# Redesigning a minibinder for a Clostridium hemerythrin-like protein

The target, a hemerythrin-like metal-binding protein from Clostridium: MKLIWEKSLEIGYPDIDNQHKELLERINYFFESVNSGATKEEVIRILDFLEKYTNDHCKLEEEIQRKYNYGKYNQQCIQHQVFRNHLQDIRYIYESYGVTGAVINYMQQKILDFWNYHIQKLDKDFGRFLKEKCKVTI

The starting binder, 66 residues long: GLLEKYKRLFKAAADAGSEKSLKNVRRHAGVTAFKAFGKDDKLSDQLDALAAEIYVKIEEVQRANQ

Predicted starting complex, target first:
């Protein structure tokens, strides 16, 4: 599976758009590594990246959303934490059961769920809000 | 079934206002959703949704304890 960057995904805030592009590249790298037989180290690296990503990216988004009174701010915060909970559960499961096909499949599904629902649906709405209300440039 | 069991555990932990018990129920619901994944995907999705509800309650309890 490979996620495709499309211009319609850009929300018009460069720091966020760059973070989304980095996330897409790292997810695609992980999905490719699964096709080639992901190693334990590759699983740990993507978990470490996603944990850091969700802390930095979600903090930035939430700060902007709060600053401009984005109406779905609470929903965004919940979705960010839901993904963080999945990452924590995956790490707990990995420590308990090792890196198995079942753990990897679960990881792939939760990463894909986050991309499809949060990035492609909720963040598009946020981007539309920014363009209409805040005259965000560049 | 398993979903009703976790709903009951959630209610008990929430009624007690126990952040520790809520976190424990959330984690167990999440692990059980993993165990159901690929075998009973409806149950897995329902347990994931319940875990999200428990997280919301954890946030409420944390704010109340500040």
């Amino acid at each position: 599976m490979k996620l495709i960057w499309e211009k319609s995904l850009e929300i018009g805030y460069p720091d966020i758009d760059n973070q989304h592009k980095e996330l897409l590249e790292r997810i695609n790298y992980f999905f490719e590594s699964v096709n080639s037989g992901a190693t334990k180290e590759e699983v740990i690296r993507i978990l470490d990246f996603l944990e850091k990503y969700t802390n930095d990216h979600c903090k930035l988004e939430e700060e902007i959303q709060r600053k401009y009174n984005y109406g779905k701010y609470n929903q965004q915060c919940i979705q960010h934490q839901v993904f963080r909970n999945h990452l924590q559960d995956i790490r707990y499961i990995y420590e308990s059961y090792g890196v198995t096909g079942a753990v990897i499949n679960y990881m792939q599904q939760k990463i894909l769920d986050f991309w499809n629902y949060h990035i492609q649906k909720l963040d598009k709405d946020f981007g539309r809000f920014l363009k209409e209300k805040c005259k965000v440039t560049i | 079934g398993l979903l009703e069991k976790y709903k009951r555990l959630f209610k008990a932990a929430a009624d007690a206002g126990s952040e520790k018990s809520l976190k424990n129920v959330r984690r167990h619901a999440g692990v059980t959703a993993f165990k159901a994944f690929g075998k009973d995907d409806k149950l897995s999705d329902q347990l994931d949704a319940l875990a999200a509800e428990i997280y919301v309650k954890i946030e409420e309890v944390q704010r109340a304890n500040q």

The site is a largely helical stretch of the target from Ile78 to Lys110, faced by the binder's second and third helices and the loop between them. All structures and outcomes here are computational predictions, untested by experiment. Each mutant is compared with its parent, the best design so far.

## Helix 2 and the loop

Do R26Q, K35M and F37M together reduce the binder's hold on the target?

Result: Yes, the predicted hold is greatly reduced. In the parent, Arg26 forms a salt bridge with target Asp89, Lys35 grazes target Tyr97, and Phe37 rests against target Asn105, Tyr106 and Gln109. The mutant has no reliable modelled placement, and the three effects cannot be separated.

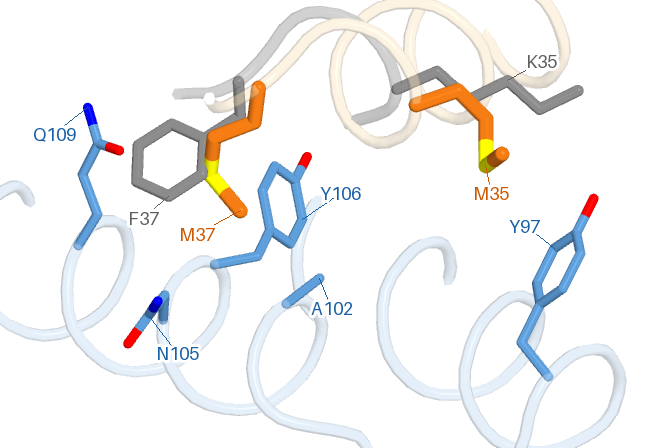
F37M and K35M near target Tyr97, Asn105, Tyr106 and Gln109, with old side chains gray, new ones orange and target residues blue. Throughout, dashed lines are the polar contacts of just the one model drawn; the discussion ignores those that don't recur across predictions.

Does A33I make the association less stable?

Result: No, predicted stability is about the same. Isoleucine packs against target Tyr106, which alanine only brushed, and binder Asp48 gains a hydrogen bond to target His86. These extra contacts bring no clear benefit, so the parent stays.

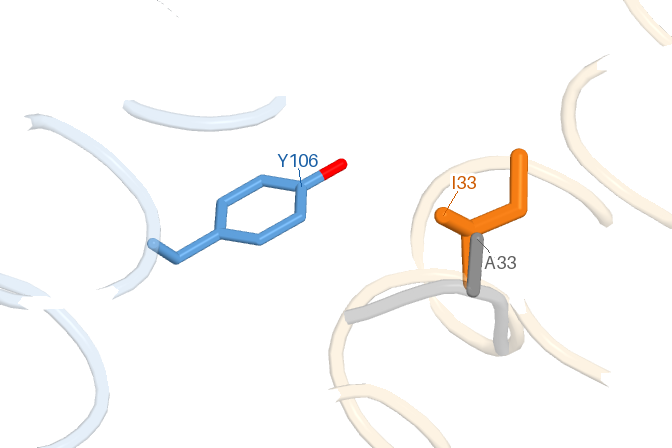
A33I beside target Tyr106.

## Along helices 2 and 3

Should Y55Q go into an affinity-maturation round?

Result: Yes, it is predicted to boost binding. On helix 3, glutamine keeps tyrosine's contact with target Gln81 and adds a hydrogen bond to target Asn85. A flexible amide plausibly suits these polar neighbours better than a ring. Although binder Arg27 stops packing on target Tyr92, this mutant becomes the parent.

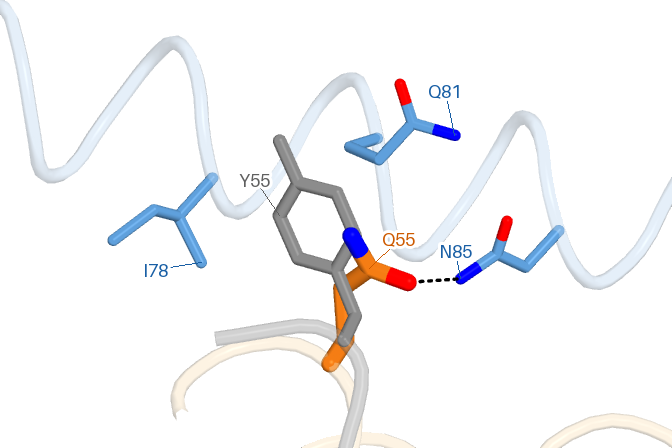
Y55Q with target Ile78, Gln81 and Asn85.

Is binding worse or better with A12P, R27L and V56I?

Result: Neither; predicted binding hardly moves. Position 12, in helix 1, has no lasting target contact either way. Leu27 settles against target Tyr92, while Ile56 touches target Ile78 more lightly than valine did. Elsewhere, the binder gains hydrogen bonds from Asp48 and the Ala51 backbone but loses the one from Gln55. Gains and losses may cancel, and none of these substitutions is kept.

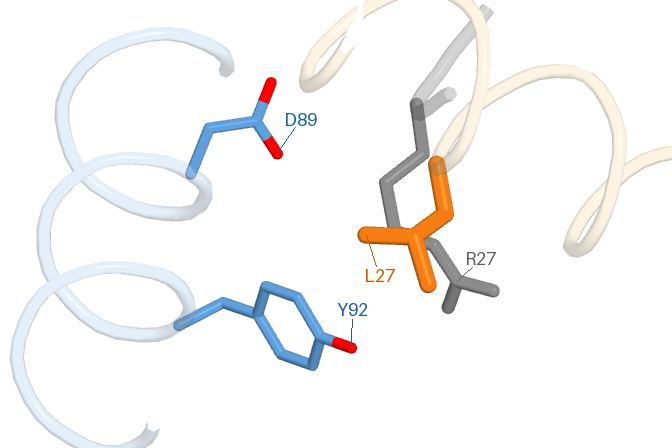
R27L beside target Asp89 and Tyr92.

If we swap in R26Q alone, does the binder hold on any differently?

Result: Yes, its predicted hold weakens. Arg26 lies against target Asn85 and pairs with target Asp89. Shorter, neutral glutamine only skims the first and cannot form a salt bridge with the second, which probably explains the loss.

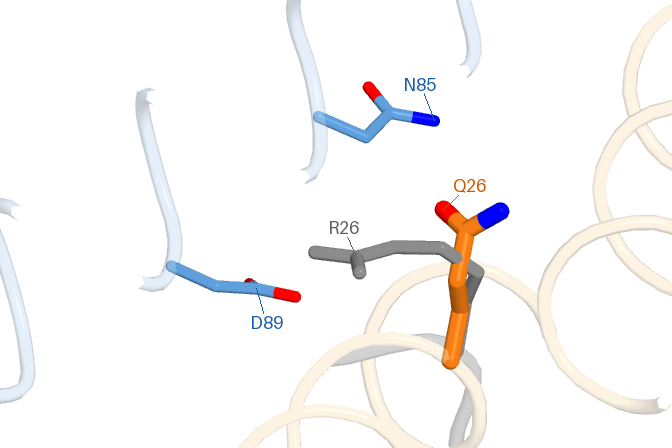
R26Q with target Asn85 and Asp89.

Do F34Y, A52I and V56I together loosen the binder's hold?

Result: No, the modelled hold becomes firmer. Tyr34 sits where phenylalanine did, against target Ile93, Ala102, Val103 and Tyr106, and Ile56 keeps valine's contact with target Ile78. Ile52 packs against target Val82, which alanine scarcely reached. That added nonpolar contact could help, but no substitution is isolated here. All three enter the new parent.

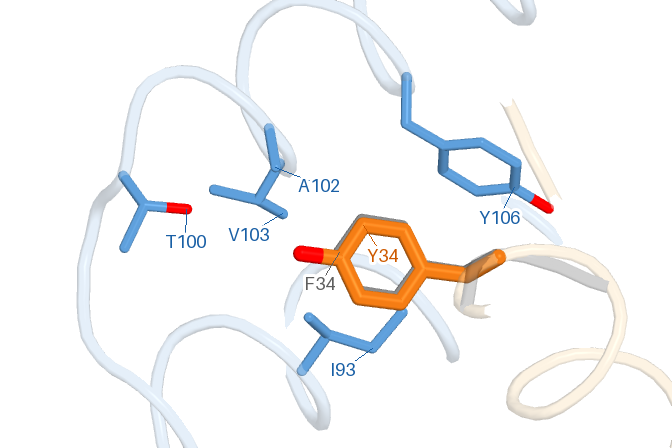
F34Y among target Ile93, Thr100, Ala102, Val103 and Tyr106.

## Around the salt bridges

Does D48T destabilize the association?

Result: Yes, the complex is predicted to be far less stable. Asp48, on helix 3, forms a salt bridge with target Lys110. Threonine is uncharged and makes only a glancing contact with target His86, suggesting that the charge pair matters.

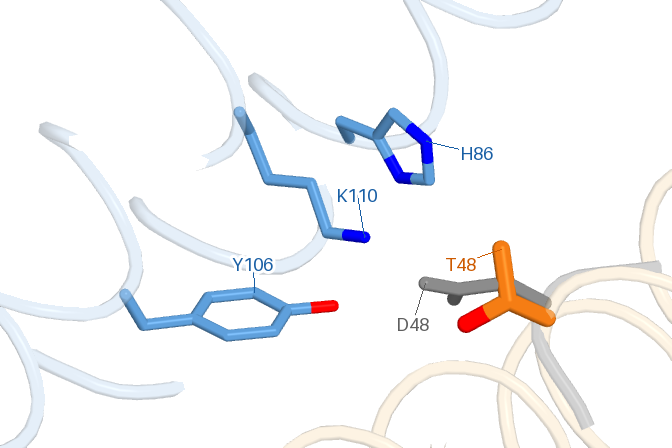
D48T near target His86, Tyr106 and Lys110.

Does D48R belong in an affinity-maturation round?

Result: No, it is expected to undermine binding severely, and the mutant finds no convincing pose. Arginine replaces the negative partner of target Lys110 with a bulky positive group, probably turning attraction into repulsion.

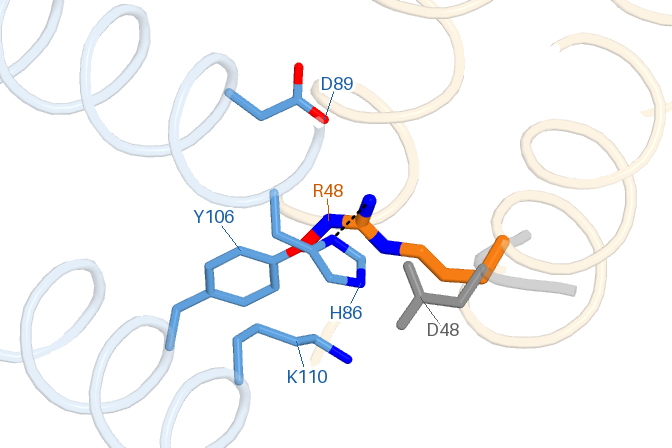
D48R near target His86, Asp89, Tyr106 and Lys110.

Is binding worse or better with R26W?

Result: Much worse, in the prediction, with no dependable placement on the target. Tryptophan is large but cannot reproduce arginine's salt bridge to target Asp89, and its rigid ring may fit poorly beside target Asn85.

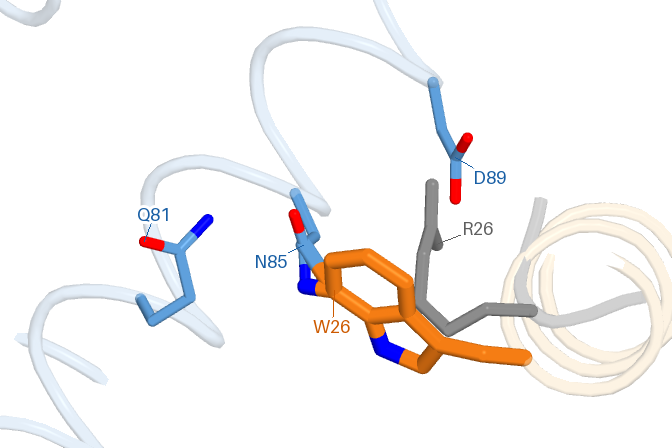
R26W near target Gln81, Asn85 and Asp89.

If we swap in R26K, Y34F and Q55E, does the hold change?

Result: Yes, the binder is predicted to lose much of its hold. Phe34 and Glu55 keep their predecessors' contacts. Lys26 still touches target Asn85 but, despite its positive charge, loses the salt bridge to target Asp89. Arginine's longer reach may be needed, although the new charge at position 55 could also contribute.

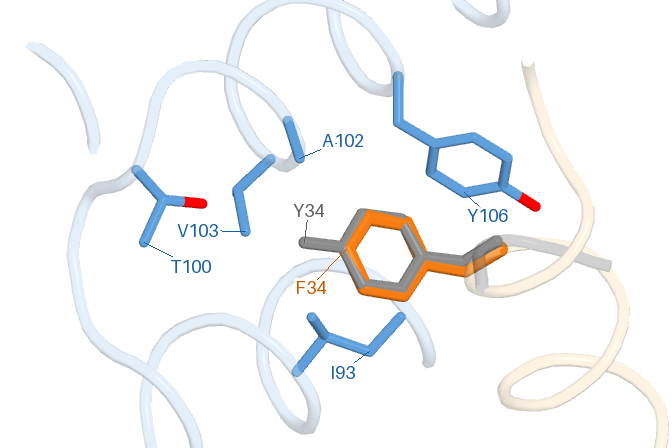
Y34F with target Ile93, Thr100, Ala102, Val103 and Tyr106.

## The middle of helix 2 and its neighbours

Does G30Y reduce the binder's hold?

Result: Yes, the computed hold drops sharply, and the mutant's position on the target is uncertain. Binder Gly30 lightly touches target Asp89 and Tyr106. Having no side chain, it may allow a close approach that a tyrosine ring obstructs.

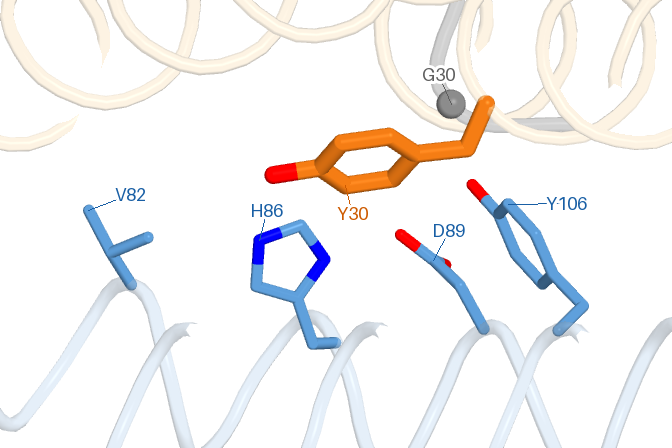
G30Y near target Val82, His86, Asp89 and Tyr106.

Do R26H, V31N and Q55N make the association less stable?

Result: Yes, far less stable in the model, which yields no trustworthy pose. Histidine is shorter than Arg26 and mostly neutral, Asn31 puts a polar group where valine met target Tyr92, and Asn55 has less reach than glutamine toward target Asn85. Any of these could contribute.

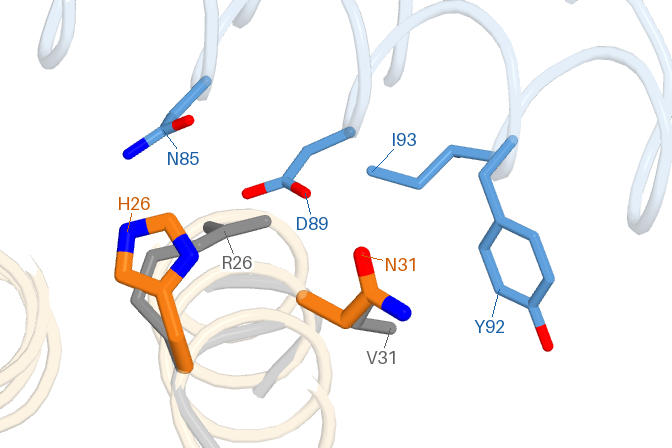
V31N and R26H, laid onto the parent's pose, with target Asn85, Asp89, Tyr92 and Ile93.

Should G30I go forward to affinity maturation?

Result: No, it is predicted to undermine binding badly. Isoleucine packs against target Asp89 and Ile93, but binder Arg26 loses its contact with target Asn85, and binder Gln55 loses both its hydrogen bond there and its packing on target Gln81. As with tyrosine, bulk at this position seems to disturb the fit.

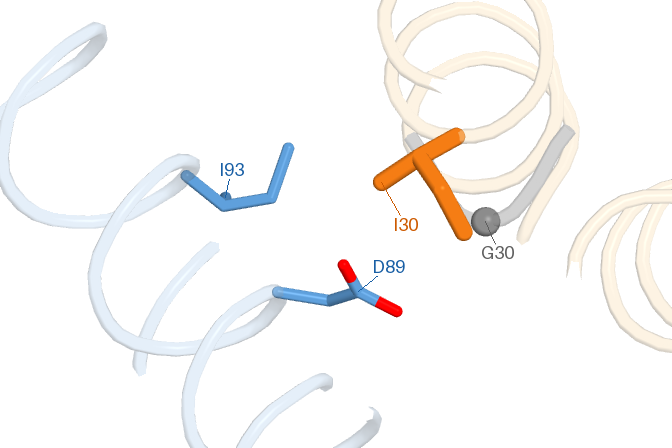
G30I beside target Asp89 and Ile93.

## Facing target Val82, Ile93 and Tyr92

Is binding worse or better with I52K?

Result: Better, by prediction. Ile52 packs on target Val82, while lysine reaches both that residue and target Ile78. Its long hydrocarbon stem can plausibly cover these nonpolar side chains while the charged tip stays in water. This mutant becomes the parent.

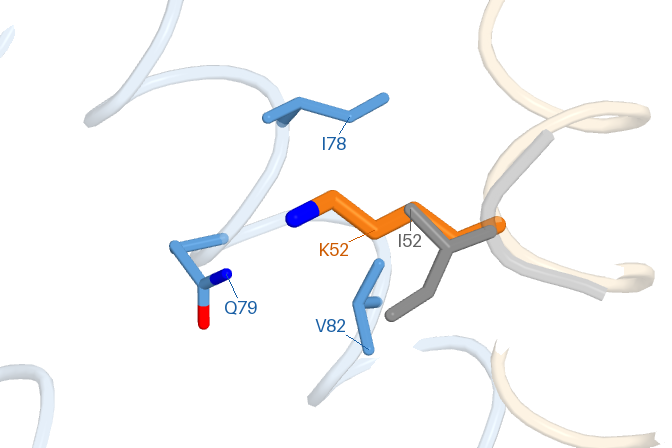
I52K with target Ile78, Gln79 and Val82.

If we swap in Y34F alone, does the binder hold on any differently?

Result: Not really; the predicted hold is about the same. Both rings contact target Ile93, Ala102, Val103 and Tyr106, so the hydroxyl appears dispensable. The earlier triple mutant may therefore have owed more to its helix 3 substitutions. Tyr34 stays.

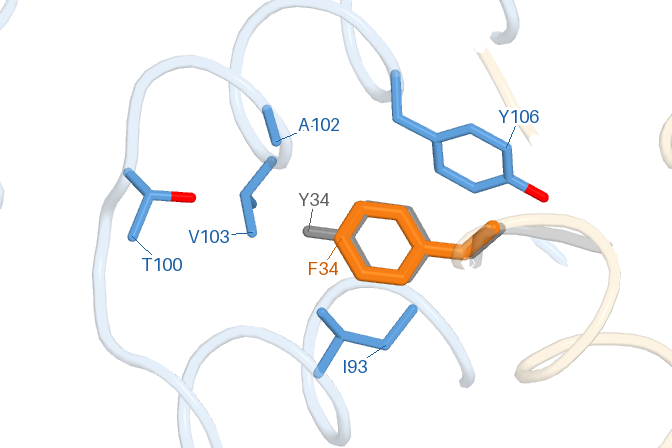
Y34F against target Ile93, Thr100, Ala102, Val103 and Tyr106.

Does R27L on its own loosen the hold?

Result: Yes, the predicted hold is reduced. Arg27 only grazes target Asp89 and Tyr92. Leucine packs against that tyrosine, but binder Lys52 loses its contact with target Ile78. Removing a positive charge near the aspartate may also carry a cost, one that companion substitutions could have masked earlier.

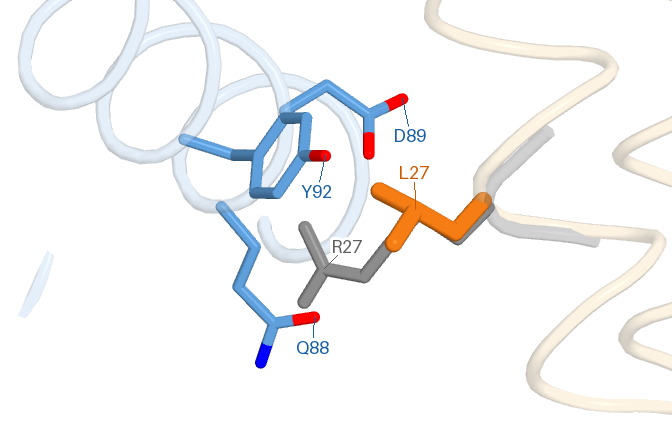
R27L near target Gln88, Asp89 and Tyr92.

Does R27I make the association less stable?

Result: Yes, predicted stability falls steeply. Isoleucine also packs on target Tyr92, so the contacts do not explain why it fares so poorly. It removes the same charge, and its branching near the backbone may suit the helix less well.

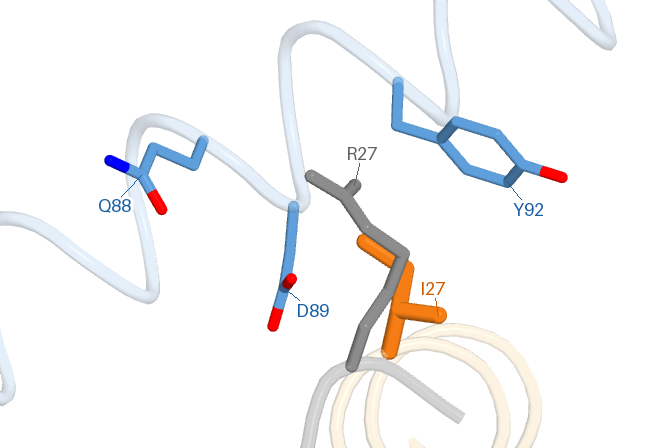
R27I near target Gln88, Asp89 and Tyr92.

## The whole interface

The best design is the I52K mutant, which carries F34Y, A52K, Y55Q and V56I relative to the start. It is predicted to bind far better than the starting design, with a confidently modelled interface.

Its sequence: GLLEKYKRLFKAAADAGSEKSLKNVRRHAGVTAYKAFGKDDKLSDQLDALAKEIQIKIEEVQRANQ

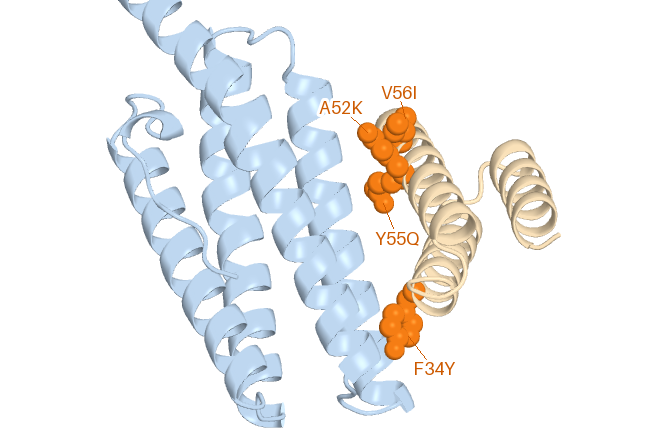
The final complex, with the target pale blue, the binder pale orange and side chains that differ from the start as orange spheres.

The predictions favor a binder with two salt bridges: Arg26 to target Asp89, and Asp48 to target Lys110. They also favor an aromatic ring at binder position 34, either tyrosine or phenylalanine, against the patch around target Ile93 and Tyr106. Binder Val31 and Phe37 add packing on target Tyr92 and Tyr106 respectively, though neither was varied alone.

Along helix 3, the favored side chains are a long one, lysine, at position 52 across target Ile78 and Val82, and glutamine at 55 to hydrogen bond with target Asn85. Ile56 also rests on target Ile78, with no demonstrated advantage over valine.

The models argue against replacing either salt-bridging residue, adding bulk at binder Gly30, or trading binder Arg27 for leucine or isoleucine, even where the change creates a new contact.